Target, a DUF4404 family protein from Gammaproteobacteria: MNEEKVKQLLKELLEEIGQGENPDEVLLGSAQRLQSDIDSLLNPDVDSSDNTVMDDMIALEAQFASSYPVAEKIVRELVNSLSRIGI

Starting minibinder: SRFAAFNRVFEESVRLARAGREEELERFLEESARTSPQAVRDVARRLESFEEAVRRVPEGALEALLEGFGYFDSPEEARRILRVARRVLRALQ

Predicted starting complex, target first:
Amino acid sequence: MNEEKVKQLLKELLEEIGQGENPDEVLLGSAQRLQSDIDSLLNPDVDSSDNTVMDDMIALEAQFASSYPVAEKIVRELVNSLSRIGI
Amino acid sequence: SRFAAFNRVFEESVRLARAGREEELERFLEESARTSPQAVRDVARRLESFEEAVRRVPEGALEALLEGFGYFDSPEEARRILRVARRVLRALQ
């Protein structure tokens, strides 16, 4: 699994959460924070040993409830992809 | 790798809990707490967030929440893992 897969999954996540007429702004902000954190994690020039990506993902999942089941599937795939990269 | 350790502990815990293999789940989490305590803490935090979502879900929507999360047939499976994880983490203090 490569960095392109992780970036694609993040794009899909933001699209899914932003989908619809009245996207949840708190949830969208949380997903954008996750994207920023993961971008930093993938940057080899940045020390990522104390990153908050796991915490950000847990917080994001707590906000999904039953409203975004496709987004939850994307988060599952993202966890698997990050695991395979060795982060 | 924090994600690799978390994913390994989480998926095995899910497998054992869903199979009803309680004694194996307890032994697995006890060993995991000794060798990868952060992974057990991360599993516990993820399941605490899931339990909060279960408490907030509207009546009649639990099935959709379980299907979306995709790991459990019932909240009881998650509660089983969380209870053991909290116990073994408390023993490390």

All structures and binding outcomes here are computed predictions, not measurements.

## Candidate 1

Problem: In the binder's third helix, A53 has no steady contact and R56 hydrogen-bonds to the backbone of target A62. Binder loop residue Y71 rests against target R76. Is A53L+R56Y+Y71F predicted to disrupt association?

Solution: Yes, severely, and the starting design remains the incumbent. No reliable bound arrangement emerges. Losing the arginine's hydrogen bond may matter, but the three changes cannot be judged separately.

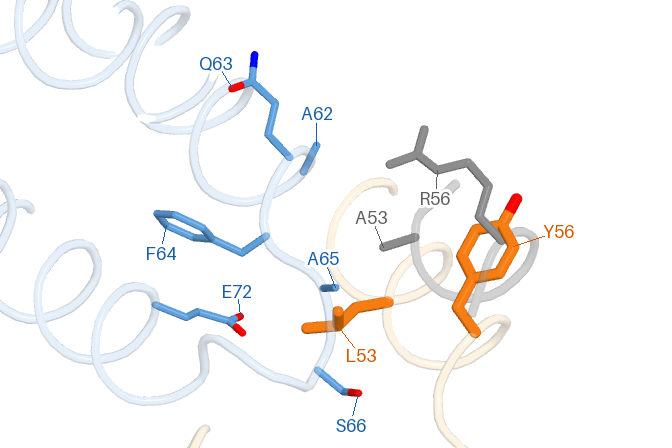
A53L and R56Y near target A62, A65 and S66, with old side chains gray, new ones orange and target residues blue. The close-ups each come from a single predicted structure, whose polar contacts are dashed; the text goes by what most predictions agree on, which may be fewer bonds.

## Candidate 2

Problem: G68, in the binder's fourth helix, only grazes target P69, E72, K73 and R76. Is G68A predicted to improve on the incumbent?

Solution: Yes, a large improvement, making this the new incumbent. The added methyl group meets target P69, and binder A4 gains contact with target S83. Alanine plausibly fills a small gap while steadying the helix.

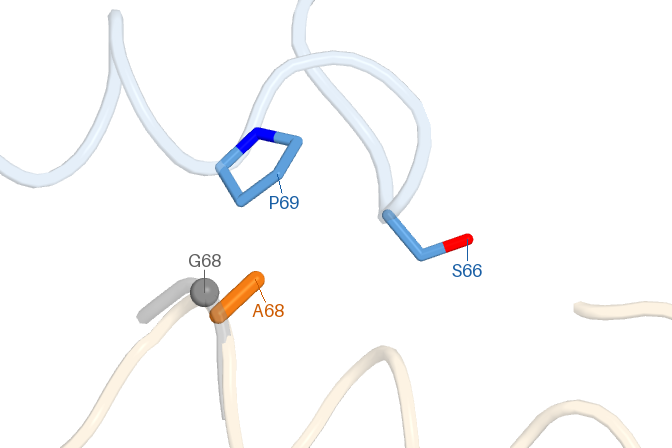
G68A beside target S66 and P69.

## Candidate 3

Problem: R46, in the binder's third helix, forms a salt bridge with target E61. Is R46W a predicted gain or loss for binding?

Solution: Seemingly a loss, so it is dropped. Tryptophan spreads across target M54, I58, E61, V75, R76 and V79, but the salt bridge disappears, as do some contacts at the binder's N-terminus. Broader coverage apparently cannot replace the charge pairing.

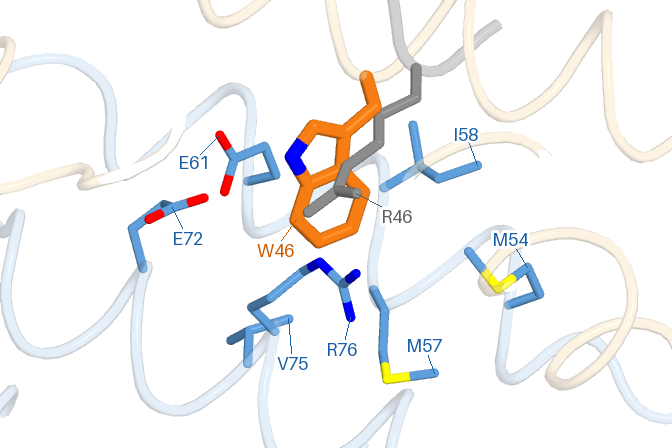
R46W among target M54, I58, E61, V75 and R76.

## Candidate 4

Problem: E11, in the binder's first helix, just brushes target N80. Would E11D make a stronger or weaker predicted binder?

Solution: Much weaker in the model, and it is discarded. The complex cannot be placed with confidence. So faint a contact does not explain this, though aspartate's poorer fit to helices may contribute.

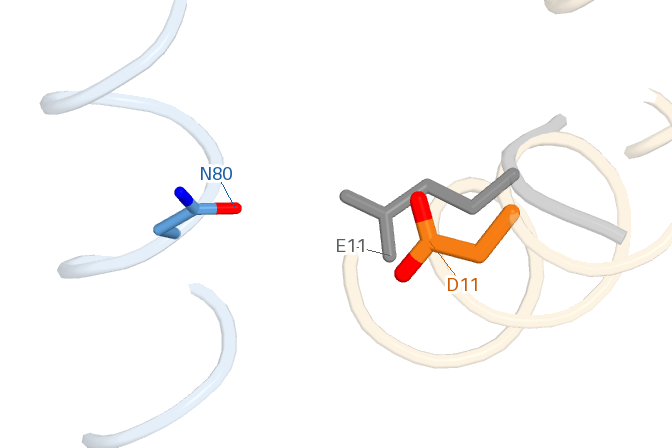
E11D near target N80.

## Candidate 5

Problem: L65, in the binder's fourth helix, leans on target A65. Rank L65M against the incumbent: which is expected to bind more strongly?

Solution: The incumbent, by a wide predicted margin, so it stays. Methionine finds no steady partner, and binder A4 and N7 lose target S83 and V79, respectively. The flexible chain probably gives up leucine's fit without adding a polar interaction to hold it in place.

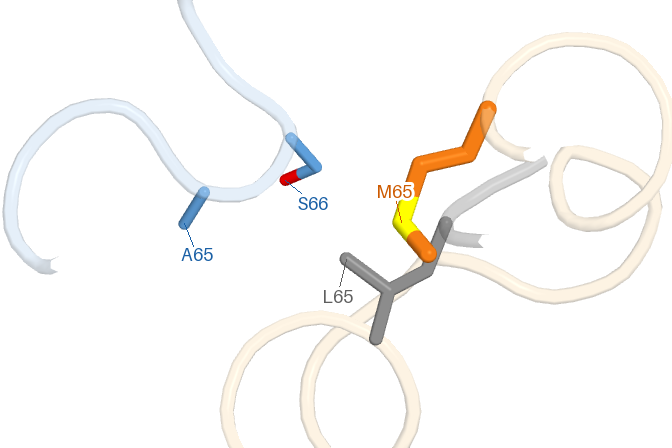
L65M beside target A65 and S66.

## Candidate 6

Problem: R2, opening the binder's first helix, touches target M54, forms a salt bridge with D55 and shares a backbone hydrogen bond with I87. Is R2L predicted to disrupt association?

Solution: Yes, badly, and it is set aside. Leucine keeps the M54 contact and the backbone bond but cannot pair with D55. That missing charge is a likely cause, although binder A4 and N7 also lose contacts.

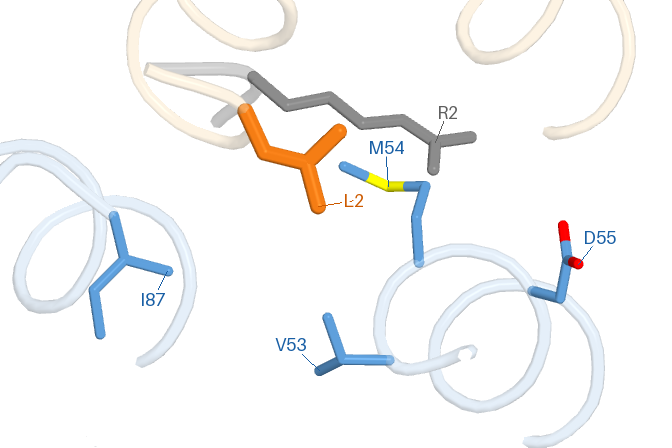
R2L near target M54, D55 and I87.

## Candidate 7

Problem: Binder L65 still lies against target A65. Is L65K predicted to improve on the incumbent?

Solution: Yes, an improvement, and it is carried forward. Lysine preserves the contact with target A65, hydrogen-bonds to its backbone and forms a salt bridge with target E72. Contacts also shift along the binder's first helix. Lysine is flexible like methionine, but its charged tip probably anchors it.

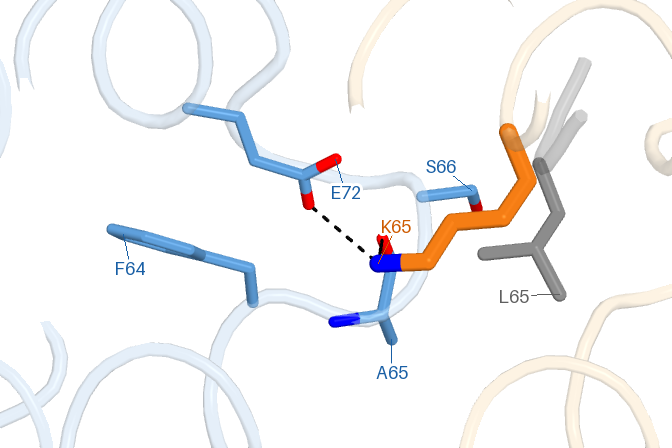
L65K with target F64, A65, S66 and E72.

## Candidate 8

Problem: N7, in the binder's first helix, contacts target V79 and S83 and hydrogen-bonds to the latter. Is N7Y a predicted gain or loss?

Solution: Seemingly a loss, leaving the incumbent in place. Tyrosine hydrogen-bonds to target N80 and still touches S83, but leaves V79. Binder F3 and F6 lose contact with target V79 and M57, respectively, suggesting that the ring unsettles neighboring hydrophobic packing.

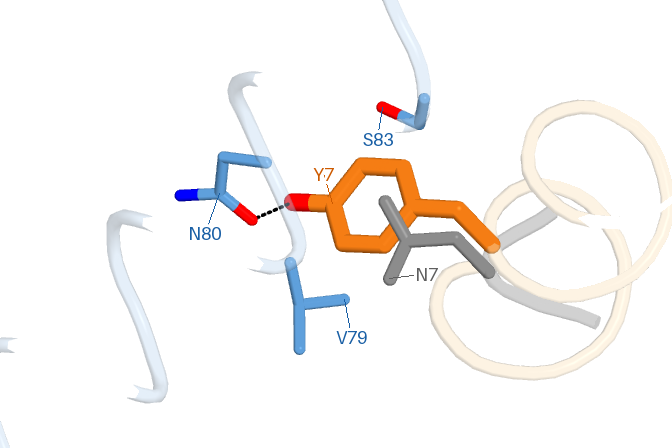
N7Y beside target V79, N80 and S83.

## Candidate 9

Problem: G70, in the loop after the binder's fourth helix, has only a glancing contact with target R76. Would G70V make a stronger or weaker predicted binder?

Solution: Far weaker by prediction, so glycine stays. The model finds no convincing docked position. The turn may need a backbone shape that glycine adopts easily and branched valine resists.

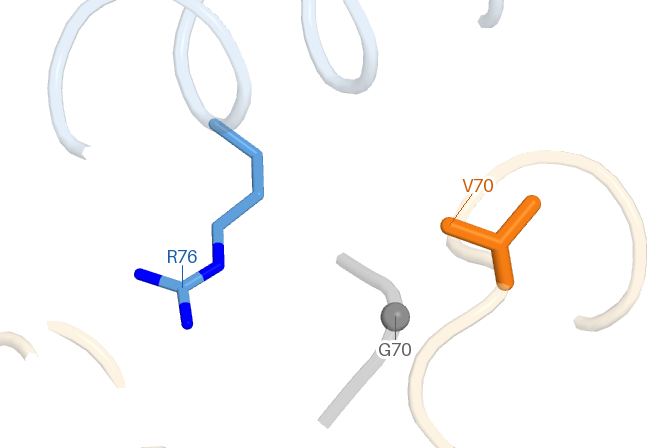
G70V near target R76.

## Candidate 10

Problem: F69, in the binder's fourth helix, hydrogen-bonds through its backbone to target E72 and R76. Rank F69H against the incumbent: which is expected to bind more strongly?

Solution: The incumbent is predicted to be far stronger and is retained. Histidine keeps those bonds and touches E72, but binder K65 loses its hold on target A65. The larger, nonpolar phenylalanine ring may help position this stretch of helix.

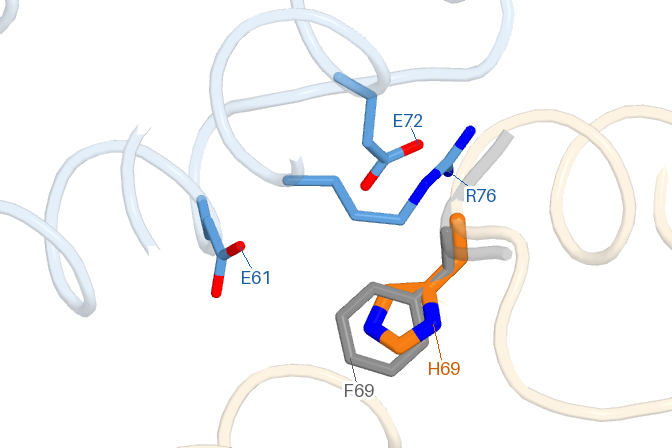
F69H with target E61, E72 and R76.

## Candidate 11

Problem: D42, in the binder's third helix, sits against target M54. Is D42F predicted to disrupt association?

Solution: Yes, severely, and it is not kept. No trustworthy complex is obtained. Although phenylalanine often suits a methionine neighbor, it may be too bulky for a spot where binder R2, F3 and F6 also converge on M54.

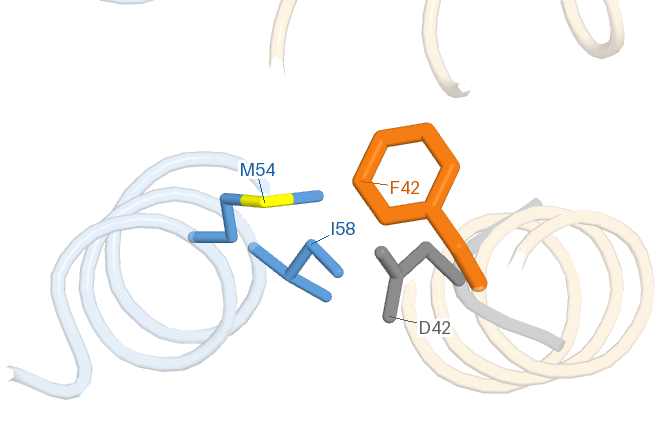
D42F near target M54 and I58.

## Candidate 12

Problem: In the incumbent, R2 touches target M54, K65 engages target A65 and E72, and Y71 meets target R76. Is R2Q+K65W+Y71L predicted to be an improvement?

Solution: No, a large step backward, and all three changes are dropped. Binder Q2 hydrogen-bonds to target N51, W65 moves to target S66 and P69, and L71 stays on R76. The E72 salt bridge is gone, and binder D42 now lies near the like-charged target D55. Poorer charge matching may contribute, but no change is isolated.

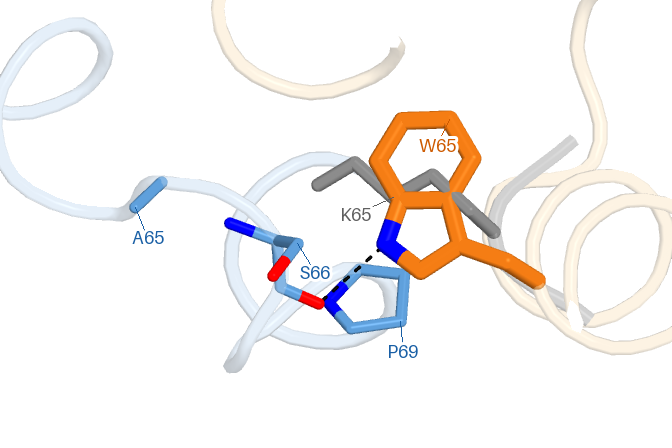
K65W near target A65, S66 and P69, with the old binder laid onto the new pose.

## Candidate 13

Problem: Binder A68 contacts target P69 and E72, and its backbone hydrogen-bonds to target R76. Is A68M a predicted gain or loss?

Solution: Seemingly a heavy loss, so it is discarded. Methionine retains only the P69 contact, and binder F6 and R46 both lose target M57. A gap that accommodates a methyl group probably lacks room for a long chain.

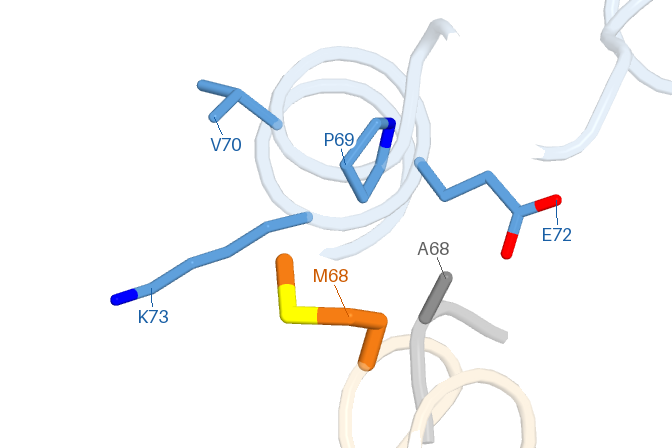
A68M beside target P69, E72 and K73.

## Candidate 14

Problem: F3, in the binder's first helix, nestles among target V53, M54, M57, V79 and L82. In the fourth helix, E67 skims target K73 and R76, while A68 engages P69, E72 and R76. Would F3I+E67D+A68G make a stronger or weaker predicted binder?

Solution: Stronger in the model, and all three changes enter the incumbent. Binder I3 keeps target V53, M54 and L82, gives up M57 and V79, and gains both contact and a backbone hydrogen bond with I87. Binder D67 hardly reaches target R76, while G68 keeps its backbone bond to it.

Isoleucine may seat the helix better against the target's C-terminus, but credit cannot be assigned. Restoring glycine here does not show that it beats alanine.

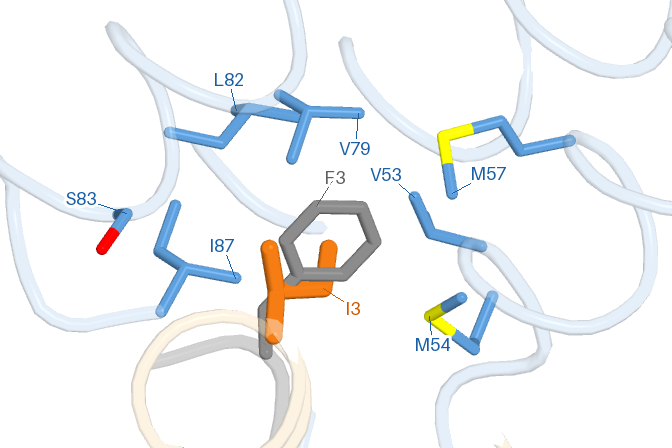
F3I among target V53, M54, M57, L82 and I87.

## Candidate 15

Problem: In the binder's first helix, A4 touches target G86 and shares a backbone hydrogen bond with I87, while F6 contacts target M54 and V79. Binder F69's backbone bonds to target E72 and R76. Rank A4L+F6M+F69V against the incumbent: which is expected to bind more strongly?

Solution: The incumbent keeps its place with a large predicted lead. Binder L4 shifts to target S83, M6 loses V79, and V69 touches target A65 but loses the E72 bond. The salt bridge from binder R2 to target D55 also disappears. Both ends of the interface seem disturbed, with no single change clearly responsible.

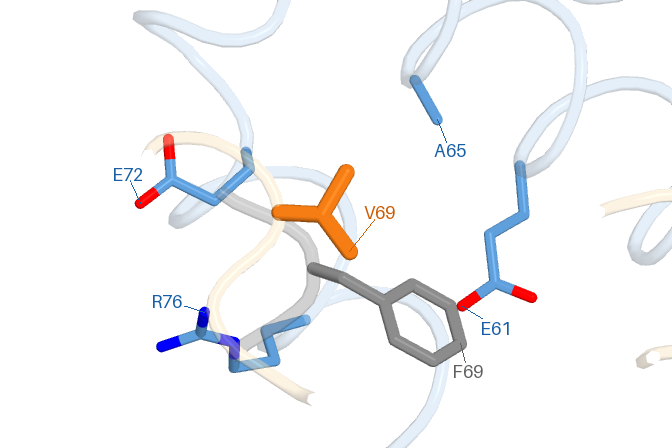
F69V near target A65, E72 and R76.

## Candidate 16

Problem: Binder I3 contacts target V53, M54, L82 and I87, and binder E11 grazes target N80. Binder R46 touches target I58 and pairs with E61. Is I3F+E11D+R46Y predicted to disrupt association?

Solution: Yes, strongly, and the incumbent stands. Binder F3 adds target M57 and S83, D11 has no lasting contact, and Y46 touches I58 and E61 without a salt bridge. E11D already fares poorly alone, as does another aromatic at 46, so phenylalanine need not be to blame.

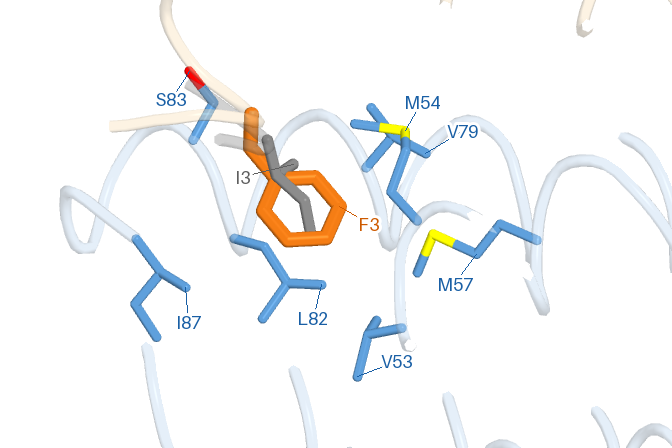
I3F among target V53, M54, M57, L82, S83 and I87.

## Candidate 17

Problem: Binder F6 contacts target M54 and V79, R46 engages target I58 and E61, and R56 hydrogen-bonds to the backbone of target A62. Is F6L+R46Y+R56S predicted to improve on the incumbent?

Solution: No, a large step backward, and none of it is kept. The binder docks differently: L6 meets target L13 and I74, Y46 meets target I74, E77 and L78, and S56 has no steady partner. Removing both arginines and the phenylalanine together probably leaves too little to specify the original site.

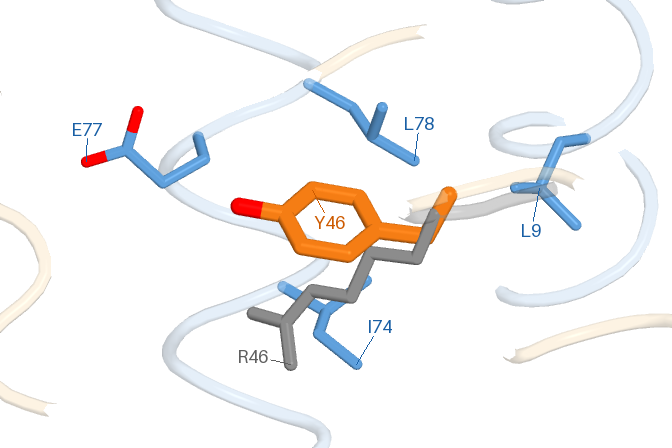
R46Y near target I74, E77 and L78, with the old binder laid onto the new pose.

## Candidate 18

Problem: V57, in the loop after the binder's third helix, makes only faint contact with target S66. Is V57K a predicted gain or loss?

Solution: Seemingly a large loss, so valine stays. The model yields no dependable binding arrangement. The contacts do not explain this, though valine may support the binder's own fold.

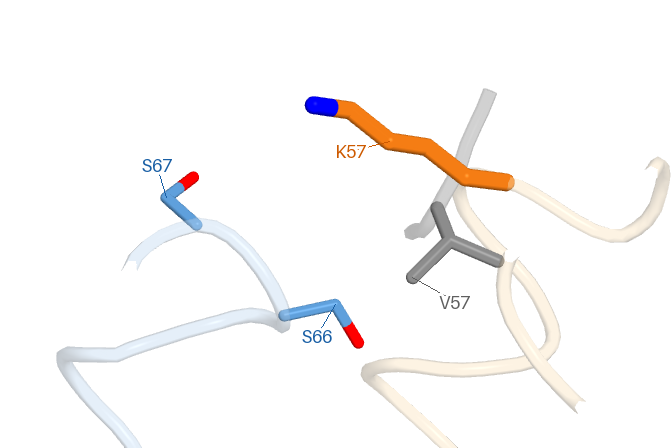
V57K near target S66 and S67.

## What the predictions favor

The best design overall is candidate 14, which differs from the start by F3I+L65K+E67D. Its modeled interface is confident, and it is predicted to bind far better than the starting design.

Final sequence: SRIAAFNRVFEESVRLARAGREEELERFLEESARTSPQAVRDVARRLESFEEAVRRVPEGALEAKLDGFGYFDSPEEARRILRVARRVLRALQ

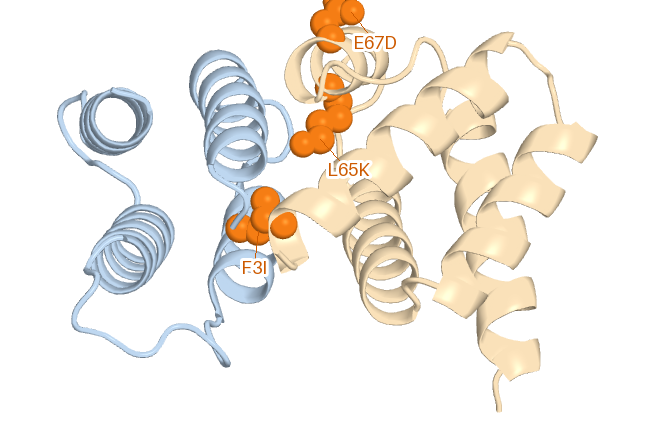
The final complex, with the target pale blue, the binder pale orange and side chains that differ from the start as orange spheres.

The predictions favor hydrophobic side chains at binder positions 3 and 6, covering target V53, M54, V79, L82 and I87. The best design uses isoleucine and phenylalanine there, with the backbone of its N-terminus hydrogen-bonded to target G86 and I87. Compact polar residues suit the edges of this patch: N7 by target N80 and S83, and D42 by target M54.

Around the patch, they favor positive side chains facing the target's acids: R2 and R45 for D55, R46 for E61, and K65 for E72. Binder R56 and K65 also bond to the backbone of target A62 and A65. Near target P69 and R76, the preference is for alanine or glycine at binder position 68, phenylalanine at 69 and glycine at 70.

They disfavor aromatic rings at binder positions 7, 42 and 46, methionine at 65 or 68, and removing the charges that pair with the target's acids. Even residues with little target contact, such as binder E11 and V57, are not safe to change by default.